A lone aspartate interrupts a largely hydrophobic stretch of TeaD, a TRAP-T-associated universal stress protein from Burkholderiales. It sits on a helix among valine, isoleucine and leucine side chains, beyond a valine-rich loop. The binder explored against this protein is a nanobody.

Target sequence: MYKKILVPLDASQTAQAAAEHAIALARECHAALRFLNVLDFSALVGVVPSIVQVTHGDARLLLDDWVGRATQWGLDASSVIAETGPEQPNVADAVVGAATDWGADLIAIGSHGRSGVRHLVLGSVAEAVARASSVPVLIVHP

Starting nanobody: QVQLQESGGGLVQAGGSLRLSCAASGSDFTPSLMGWYRQAPGKQREFVAISGLLATDYAGSVKGRFTISRDNAKNTVYLQMNSLEPEDTAVYYCNVLVDGKDYWGQGTQVTVSA

Predicted starting complex, target first:
């Protein structure tokens, strides 16, 4: 069914649940996984080099951990860091762009990010991805 | 509304050590970026150290002498300052970045005597 599942994530509990579900689904489908972290500097004014370095470092360590987990299950797993910018000005655009660039046939994403309010409406990034995606979007609750 | 409370400053002789603390309150989130800046008299505020959730970085002038760490359960960031020099004398400010906004503590004075 699915062959290439893109998993956008951050350090949040909802992102963990989405990543765990995507691993289980990839095992069933024999699908490849790609974990994605989007660095959104568009909301920051005066970004200094140390902020960029630490943000990239955090992203690399998070993604490496999940690739390792998926590989321990025998899955074909990889990761990518994307940044918002002129061609992809928001997180949702960066997620959809990464899906297109890799040829994902499913996006698995948590219902809320780090700032989400529990048991409320769908988070803004997940909603925007679902609206913009040309492939199925699986929204995972923790 | 994030509020920051710094502590741990004081007067110390050169070669001594101090540990600064900064607790963040007023929100149900764990800040992704917490850091320390300092301002010496007559100078602009300068970067000292920053911690993400996992990674850290330091100004060149303090690398090897200062260590940043954090306790995410308490939303608290620490700065261990060793081998202090008179040039480290400054008001030290805690900083948290949330959704593109800087939040700053009131500052704590660190004075290093020769």
């Amino acid at each position: 069914m699915y062959k290439k599942i893109l998993v956008p994530l951050d350090a949040s509990q909802t992102a963990q649940a989405a990543a765990e579900h995507a691993i289980a689904l990839a095992r069933e489908c024999h699908a490849a996984l790609r974990f994605l972290n989007v660095l959104d500097f568009s909301a920051l004014v005066g970004v200094v080099p140390s902020i960029v370095q630490v943000t990239h470092g955090d992203a690399r360590l998070l993604l490496d951990d999940w690739v390792g987990r998926a590989t321990q299950w025998g899955l074909d797993a990889s990761s990518v860091i994307a940044e918002t910018g002129p061609e992809q000005p928001n997180v949702a655009d960066a997620v959809v762009g990464a899906a297109t660039d890799w040829g994902a046939d499913l996006i698995a994403i948590g219902s809320h990010g780090r700032s989400g309010v529990r048991h409320l409406v769908l988070g803004s990034v997940a909603e925007a991805v679902a609206r913009a995606s040309s492939v199925p979007v699986l929204i995972v609750h923790p | 509304q994030v509020q920051l409370q710094e502590s741990g400053g004081g007067l110390v002789q050169a070669g001594g050590s101090l540990r600064l603390s900064c607790a963040a309150s007023g929100s149900d989130f764990t800040p992704s970026l917490m850091g320390w800046y300092r301002q010496a008299p007559g100078k602009q505020r300068e970067f000292v150290a920053i911690s993400g959730l996992l990674a850290t970085d330091y100004a060149g002038s303090v690398k090897g002498r200062f260590t940043i760490s954090r306790d995410n359960a308490k939303n608290t960031v620490y700065l261990q300052m060793n081998s202090l020099e008179p040039e480290d004398t400054a008001v030290y400010y805690c900083n948290v970045l949330v959704d593109g906004k800087d939040y700053w503590g009131q500052g704590t004075q660190v004075t290093v005597s020769a």

Residues are numbered sequentially along each chain, without an antibody numbering scheme, which makes that aspartate the target's Asp58. All structures and outcomes here come from computation, and none has been measured in an experiment.

Each design changes the nanobody and is compared with the template, the best sequence so far. The first template is the starting nanobody, which the model cannot place reliably on TeaD.

## Design 1: positions 30 and 56

With tryptophan in place of Thr30 in CDR1 and proline in place of Thr56 in CDR2, the predicted effect is negative. One change adds bulk and the other restricts the backbone, but neither template nor variant docks convincingly, so contacts cannot explain the result.

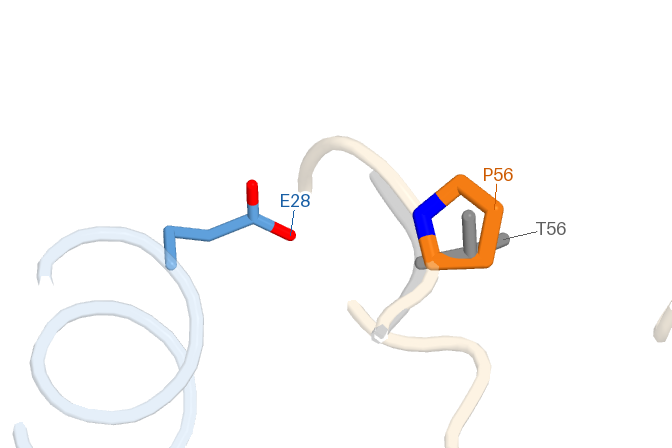
Proline replaces Thr56 near target Glu28, with the old binder laid onto the new pose; in close-ups, old side chains are gray, new ones orange and target residues blue. Only one of the repeated predictions is pictured each time, with dashes for its possible hydrogen bonds; the discussion ignores those that don't recur across predictions.

## Design 2: positions 29 and 30

Leucine in place of Phe29 and alanine in place of Thr30 leave the score about level. Trimming these CDR1 side chains yields no dependable binding mode, and the starting sequence stays the template.

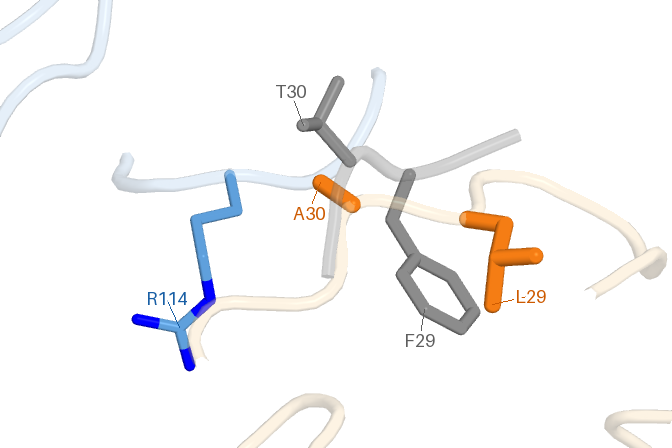
Leucine at 29 and alanine at 30 are shown with target Arg114.

## Design 3: positions 30 and 52

Isoleucine in place of Thr30, together with glutamate in place of Gly52 in CDR2, is inferior by the score. Glutamate brings charge and bulk to a position that had no side chain. With the placement still uncertain, however, neither change can be blamed.

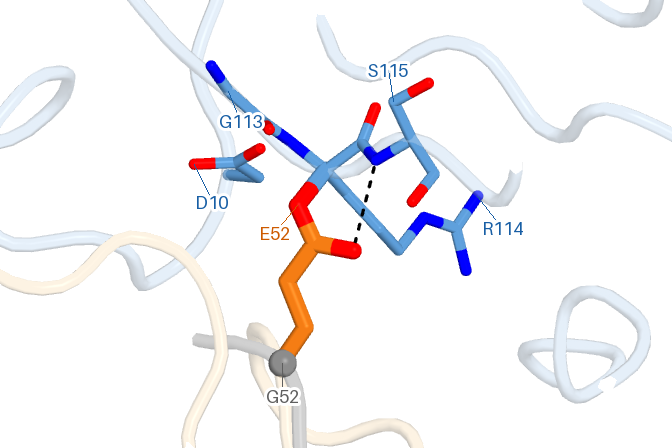
Glutamate replaces Gly52 near target Asp10, Gly113, Arg114 and Ser115, with the old binder laid onto the new pose.

## Design 4: positions 100 and 102

In CDR3, asparagine in place of Gly100 and valine in place of Asp102 are expected to enhance affinity. A well-defined complex now appears. Asn100 lies against target Ala43 and Leu44, Val102 rests on target Gly46, and both form backbone-to-backbone hydrogen bonds with target Val45.

Exchanging a carboxylate for valine plausibly suits this nonpolar loop, and replacing glycine may steady CDR3, though the contributions cannot be separated. This design becomes the template.

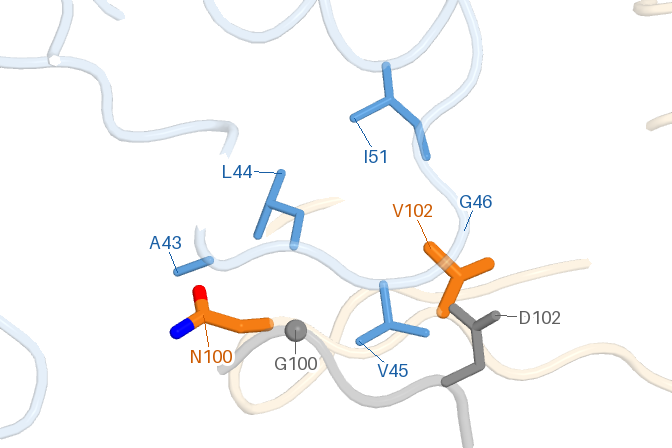
Asparagine at 100 and valine at 102 are shown with target Ala43, Leu44, Val45, Gly46 and Ile51.

## Design 5: positions 57 and 102

Given asparagine in place of Asp57 in CDR2 and methionine in place of Val102, the modelled interface deteriorates. Asn57 keeps the hydrogen bond to target Gln53 and adds contact with target Val54. Met102 lies against target Leu44, giving up valine's backbone bond to Val45 and its contact with Gly46.

The binder's Leu33 also loses target Ile51 and Val54, and its Tyr37 loses a hydrogen bond to target Ser50. The longer methionine may be shifting the whole fit.

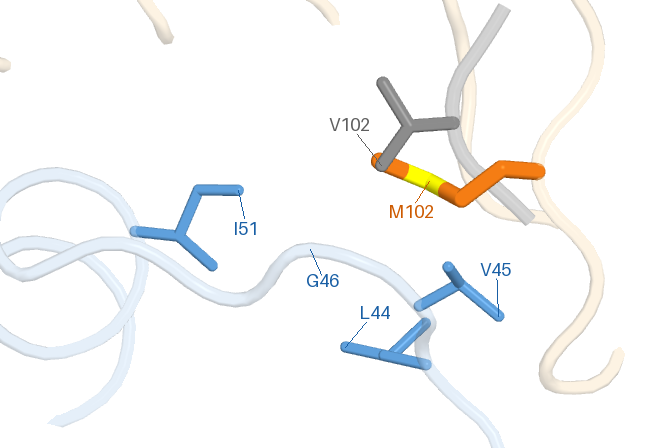
Methionine replaces Val102 beside target Leu44, Val45, Gly46 and Ile51.

## Design 6: positions 52 and 54

Valine in place of Gly52 and tyrosine in place of Leu54 have a strongly negative predicted effect. In the template, Gly52 just grazes target Val54 and Asp58. Leu54 hydrogen-bonds to Asp58 through its backbone and nestles against that residue and target Leu61 and Leu62. The variant has no reliable placement, perhaps because the larger side chains crowd CDR2 off the helix.

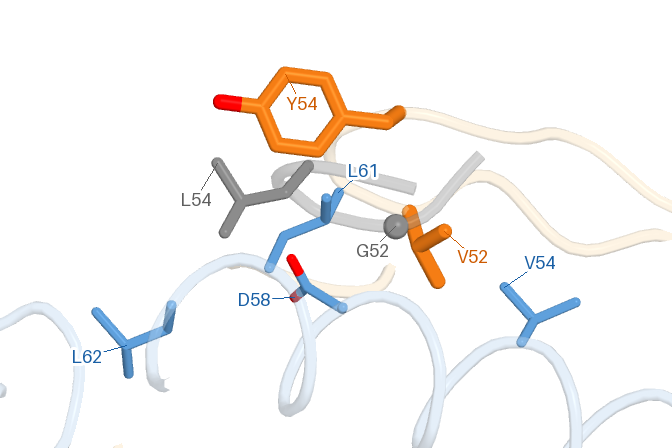
Valine at 52 and tyrosine at 54 are shown with target Val54, Asp58, Leu61 and Leu62.

## Design 7: positions 50 and 55

Threonine in place of Ile50 and leucine in place of Ala55, both in CDR2, are expected to reduce affinity sharply. Ile50 covers target Ser50, Ile51 and Val54, while Ala55 sits on target Gly57 and bonds to Asp58 through its backbone. After the changes, the model cannot settle on a complex. Threonine offers less nonpolar surface and leucine needs more room, so either could contribute.

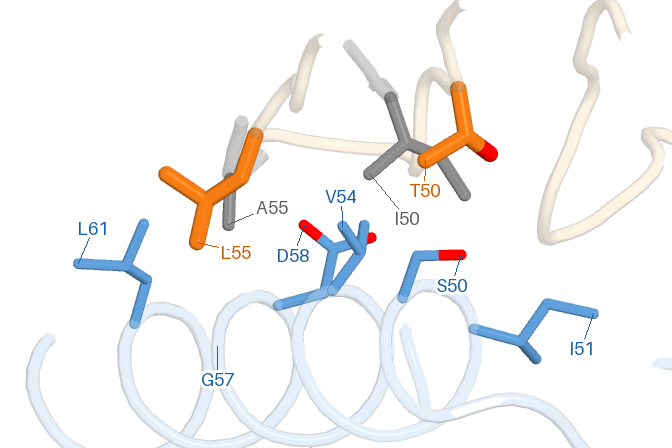
Threonine at 50 and leucine at 55 are shown with target Ser50, Ile51, Val54, Gly57, Asp58 and Leu61.

## Design 8: positions 55 and 57

The design with tryptophan in place of Ala55 and asparagine in place of Asp57 is far inferior by the score. Its docking becomes uncertain. Asn57 was compatible with a defined complex in design 5, so suspicion falls on tryptophan, whose rings may not fit where alanine's methyl meets target Gly57.

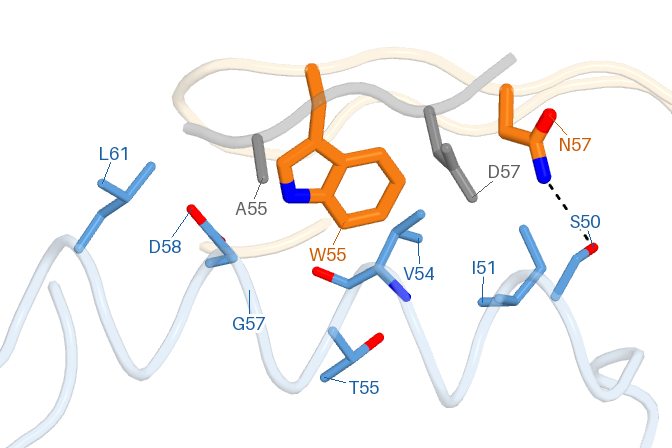
Tryptophan at 55 and asparagine at 57 are shown with the target helix from Ser50 to Leu61.

## Design 9: positions 32 and 57

With asparagine in place of Ser32 in CDR1 and leucine in place of Asp57, the modelled interface improves greatly. Asn32, like serine, only brushes target Asp58, and now skims Arg114 too. Leu57 trades the hydrogen bond to target Gln53 for packing against Gln53 and Val54. The binder's framework Tyr37 gains contact with target Val48 and Ser50, while its Ile50 loses Ser50.

Covering the helix with a nonpolar side chain, and removing a charge from the acidic target residue's vicinity, may explain the gain, but neither change is tested alone. Both enter the template.

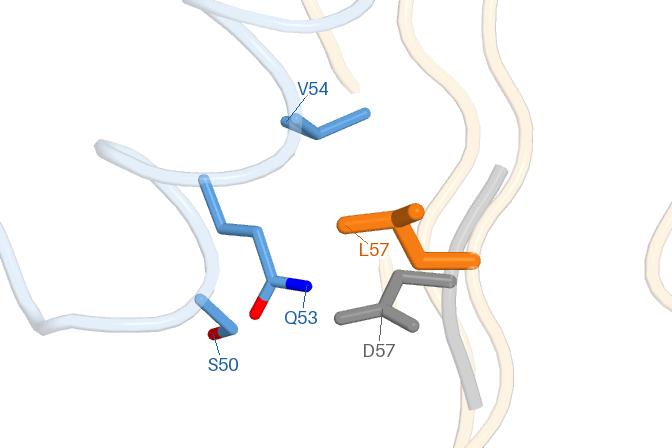
Leucine replaces Asp57 beside target Ser50, Gln53 and Val54.

## Design 10: position 31

For alanine in place of Pro31 in CDR1, the predicted effect is negative. Proline makes only glancing contact with target Arg114, and alanine makes no steady contact at all. The binder's Thr30 loses its backbone hydrogen bond to Arg114, Leu53 loses its packing on that arginine, and Tyr37 slips off target Ser50. Proline probably matters by holding the loop in shape.

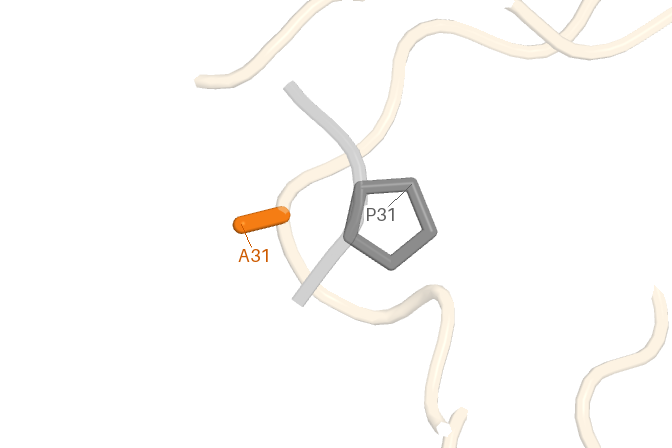
Alanine replaces Pro31, with no target residue near enough to be drawn.

## Design 11: positions 52 and 54

Methionine in place of Gly52 and glutamine in place of Leu54 are expected to reduce affinity substantially. No trustworthy complex remains. Methionine adds bulk close to target Val54 and Asp58, while glutamine puts a polar amide where leucine met target Leu61 and Leu62. As in design 6, the two effects are entangled.

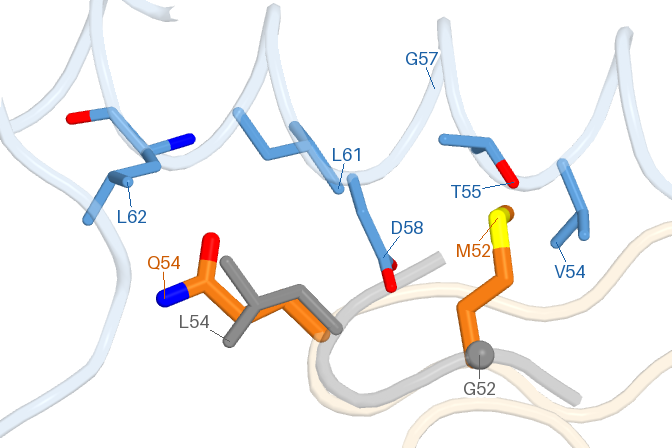
Methionine at 52 and glutamine at 54, laid onto the earlier design's pose, are shown with target Val54, Thr55, Gly57, Asp58, Leu61 and Leu62.

## Design 12: position 33

Valine in place of Leu33 in CDR1 is superior by the score. It packs against the same target residues as leucine, Ile51 and Val54. The binder's Ile50 regains contact with target Ser50, while Tyr37 loses its packing there. These small shifts do not fully explain the gain, though a shorter hydrophobic side chain may seat the helix more comfortably. Val33 joins the template.

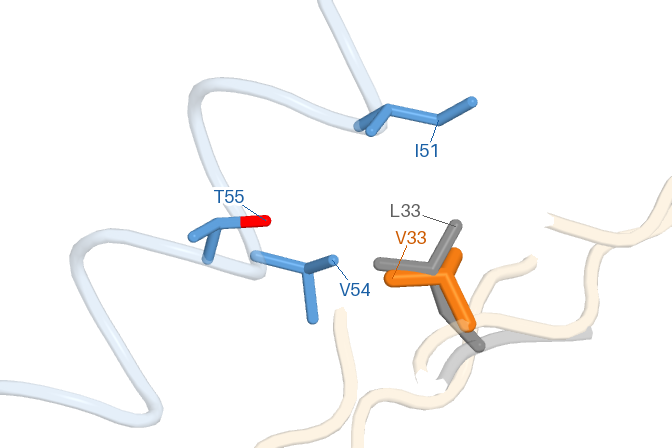
Valine replaces Leu33 beside target Ile51, Val54 and Thr55.

## Design 13: positions 30 and 55

With proline in place of Thr30 and leucine in place of Ala55, the modelled interface deteriorates. Pro30 grazes target Arg114, where threonine has no steady contact in this template. Leu55 keeps the backbone bond to target Asp58 and the contact with Gly57, and reaches Val54 and Leu61, but no longer packs on Asp58. The binder's Asn100 also picks up target Ala43.

Touching more residues need not mean a better fit. Leucine may crowd the helix, or proline may strain CDR1.

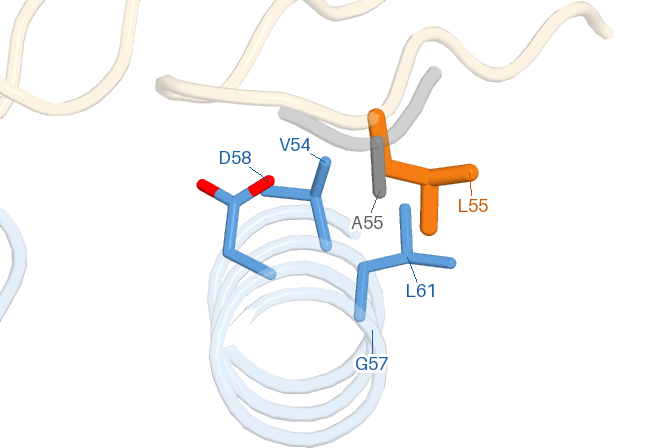
Leucine replaces Ala55 beside target Val54, Gly57, Asp58 and Leu61.

## Design 14: positions 52 and 53

The predicted effect of threonine in place of Gly52 and phenylalanine in place of Leu53 is severely negative. In the template, the backbone of Leu53 hydrogen-bonds to target Asp58, as do those of Leu54 and Ala55. The variant cannot be placed with confidence. Branching at 52 or a ring at 53 could distort the turn that presents this backbone to the carboxylate.

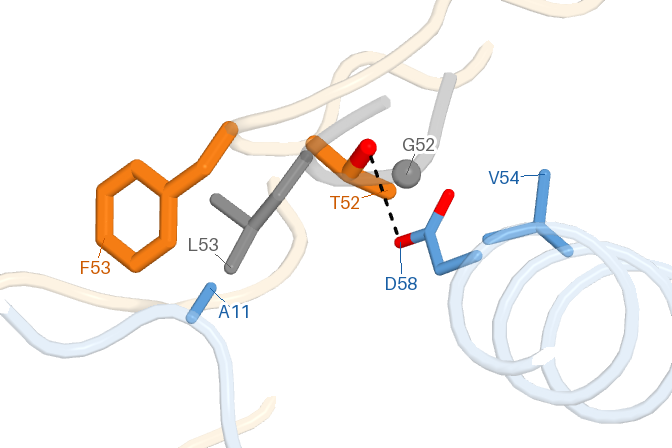
Threonine at 52 and phenylalanine at 53 are shown with target Ala11, Val54 and Asp58.

## Design 15: positions 95 and 102

Isoleucine in place of Asn95 and tyrosine in place of Val102, both in CDR3, are expected to reduce affinity. Ile95 packs on target Val48 and Ile51, which asparagine only brushes. Tyr102 keeps contact with Ile51, leaves Gly46, reaches Leu44 and Val48, and hydrogen-bonds to the Val48 backbone.

However, binder positions 100 and 102 both lose their backbone bonds to target Val45, and Lys101 loses its contact there. The new packing, including Asn100 on target Ala43, apparently cannot make up for that pairing.

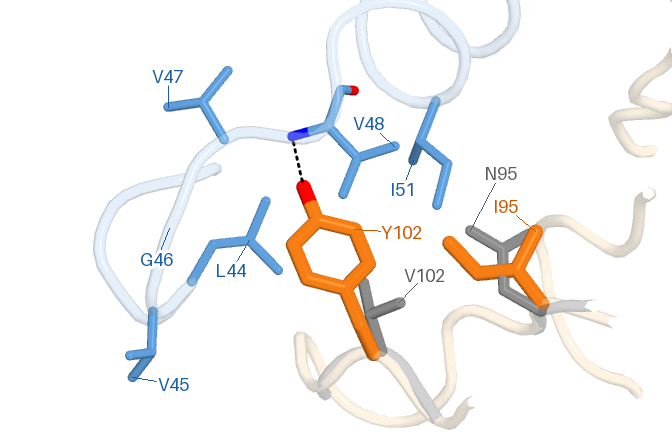
Isoleucine at 95 and tyrosine at 102 are shown with the target loop from Leu44 to Val48, and with Ile51.

## Design 16: positions 29 and 52

Tyrosine in place of Phe29, combined with tyrosine in place of Gly52, is markedly inferior by the score. The model no longer finds a convincing arrangement. Phe29 only skims target Arg114 and gains just a hydroxyl, whereas position 52 gains a whole ring next to target Val54 and Asp58. Crowding at 52 is the likelier cause.

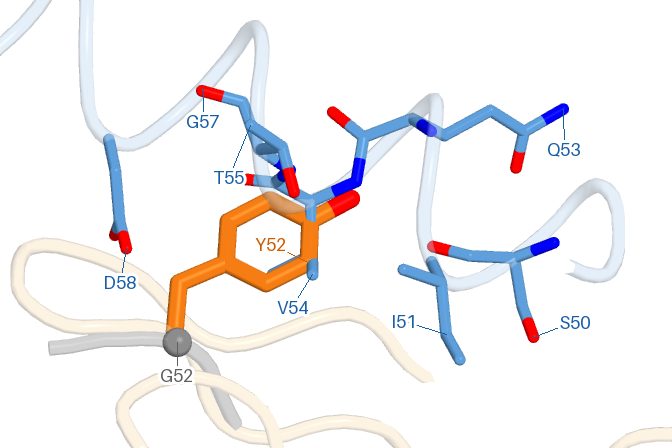
Tyrosine replaces Gly52, laid onto the earlier design's pose, beside the target helix from Ser50 to Asp58.

## Design 17: positions 55 and 57

With glycine in place of Ala55 and phenylalanine in place of Leu57, the modelled interface deteriorates badly. Gly55 retains the backbone bond to target Asp58 but stops packing on Gly57 and Asp58. Phe57 meets target Gln53 and Val54 just as leucine does, and the binder's Tyr37 regains packing on target Ser50.

These modest differences hardly account for so large a drop. Glycine may loosen the turn, or the flat ring may fit the helix poorly.

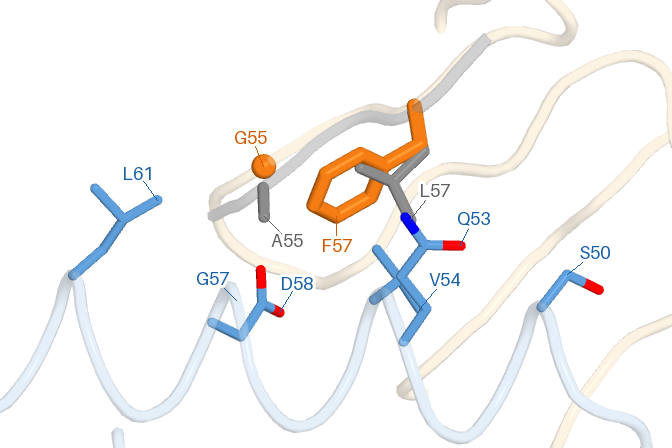
Glycine at 55 and phenylalanine at 57 are shown with target Ser50, Gln53, Val54, Gly57, Asp58 and Leu61.

## Design 18: positions 100 and 102

Phenylalanine in place of Asn100 and proline in place of Val102 have a large negative predicted effect. Phe100 moves from target Leu44 to Phe41 and Thr55, and Pro102 leaves target Gly46 and Ile51 for Leu44. Neither keeps its backbone bond to target Val45, and proline has no amide hydrogen to donate.

The binder's Lys101 also loses target Val45 and its Ile50 loses Ile51, while Leu57 gains Ser50 and Leu97 gains Ile51. Once again, fresh packing seems a poor exchange for the backbone pairing.

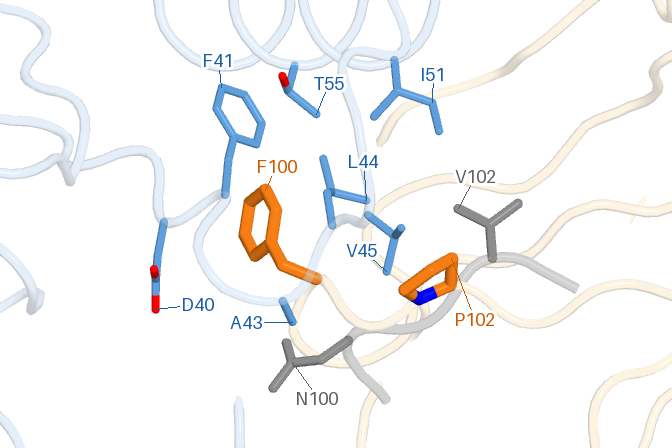
Phenylalanine at 100 and proline at 102 are shown with target Asp40, Phe41, Ala43, Leu44, Val45, Ile51 and Thr55.

## The resulting nanobody

Design 12 is the best overall. It carries Asn32, Val33, Leu57, Asn100 and Val102, has a confidently modelled interface, and is far superior to the start by the score.

Final sequence: QVQLQESGGGLVQAGGSLRLSCAASGSDFTPNVMGWYRQAPGKQREFVAISGLLATLYAGSVKGRFTISRDNAKNTVYLQMNSLEPEDTAVYYCNVLVDNKVYWGQGTQVTVSA

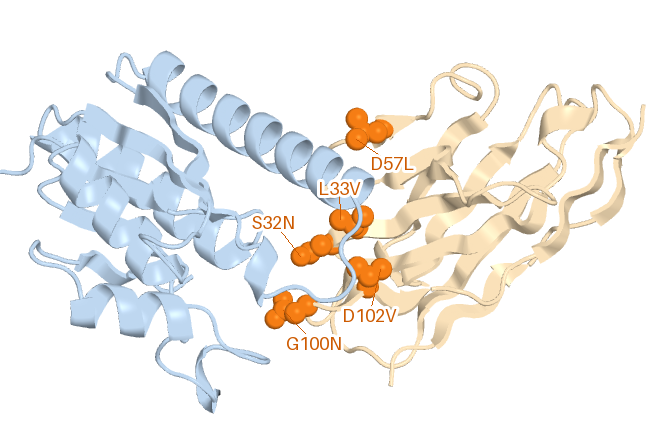
The final complex shows the target in pale blue and the binder in pale orange, with side chains that differ from the start as orange spheres.

## What TeaD asks of a binder

The predictions favor two anchors made through the binder's backbone. In CDR2, Leu53, Leu54 and Ala55 hydrogen-bond to target Asp58, with Leu54 also covering target Leu61 and Leu62. In CDR3, Asn100 and a compact Val102 pair with target Val45, supported by Leu97 on Leu44 and Lys101 on Val45.

Between these anchors, the models prefer moderately sized aliphatic side chains: Val33 and Ile50 against target Ile51 and Val54, and Leu57 against target Gln53 and Val54. Framework Tyr37 and Phe47 complete the surface at target Ser50, with Tyr37 supplying a hydrogen bond and contact with Val48. Pro31 appears worth keeping for loop shape.

The predictions disfavor any side chain tried at position 52, anything tried besides alanine at 55, polar or aromatic replacements for Leu54, and methionine, tyrosine or proline at 102. These warnings come from paired changes, so they apply less certainly to each residue alone. Above all, the models favor keeping the backbone bonds to Asp58 and Val45 over adding bulk to reach more of the target.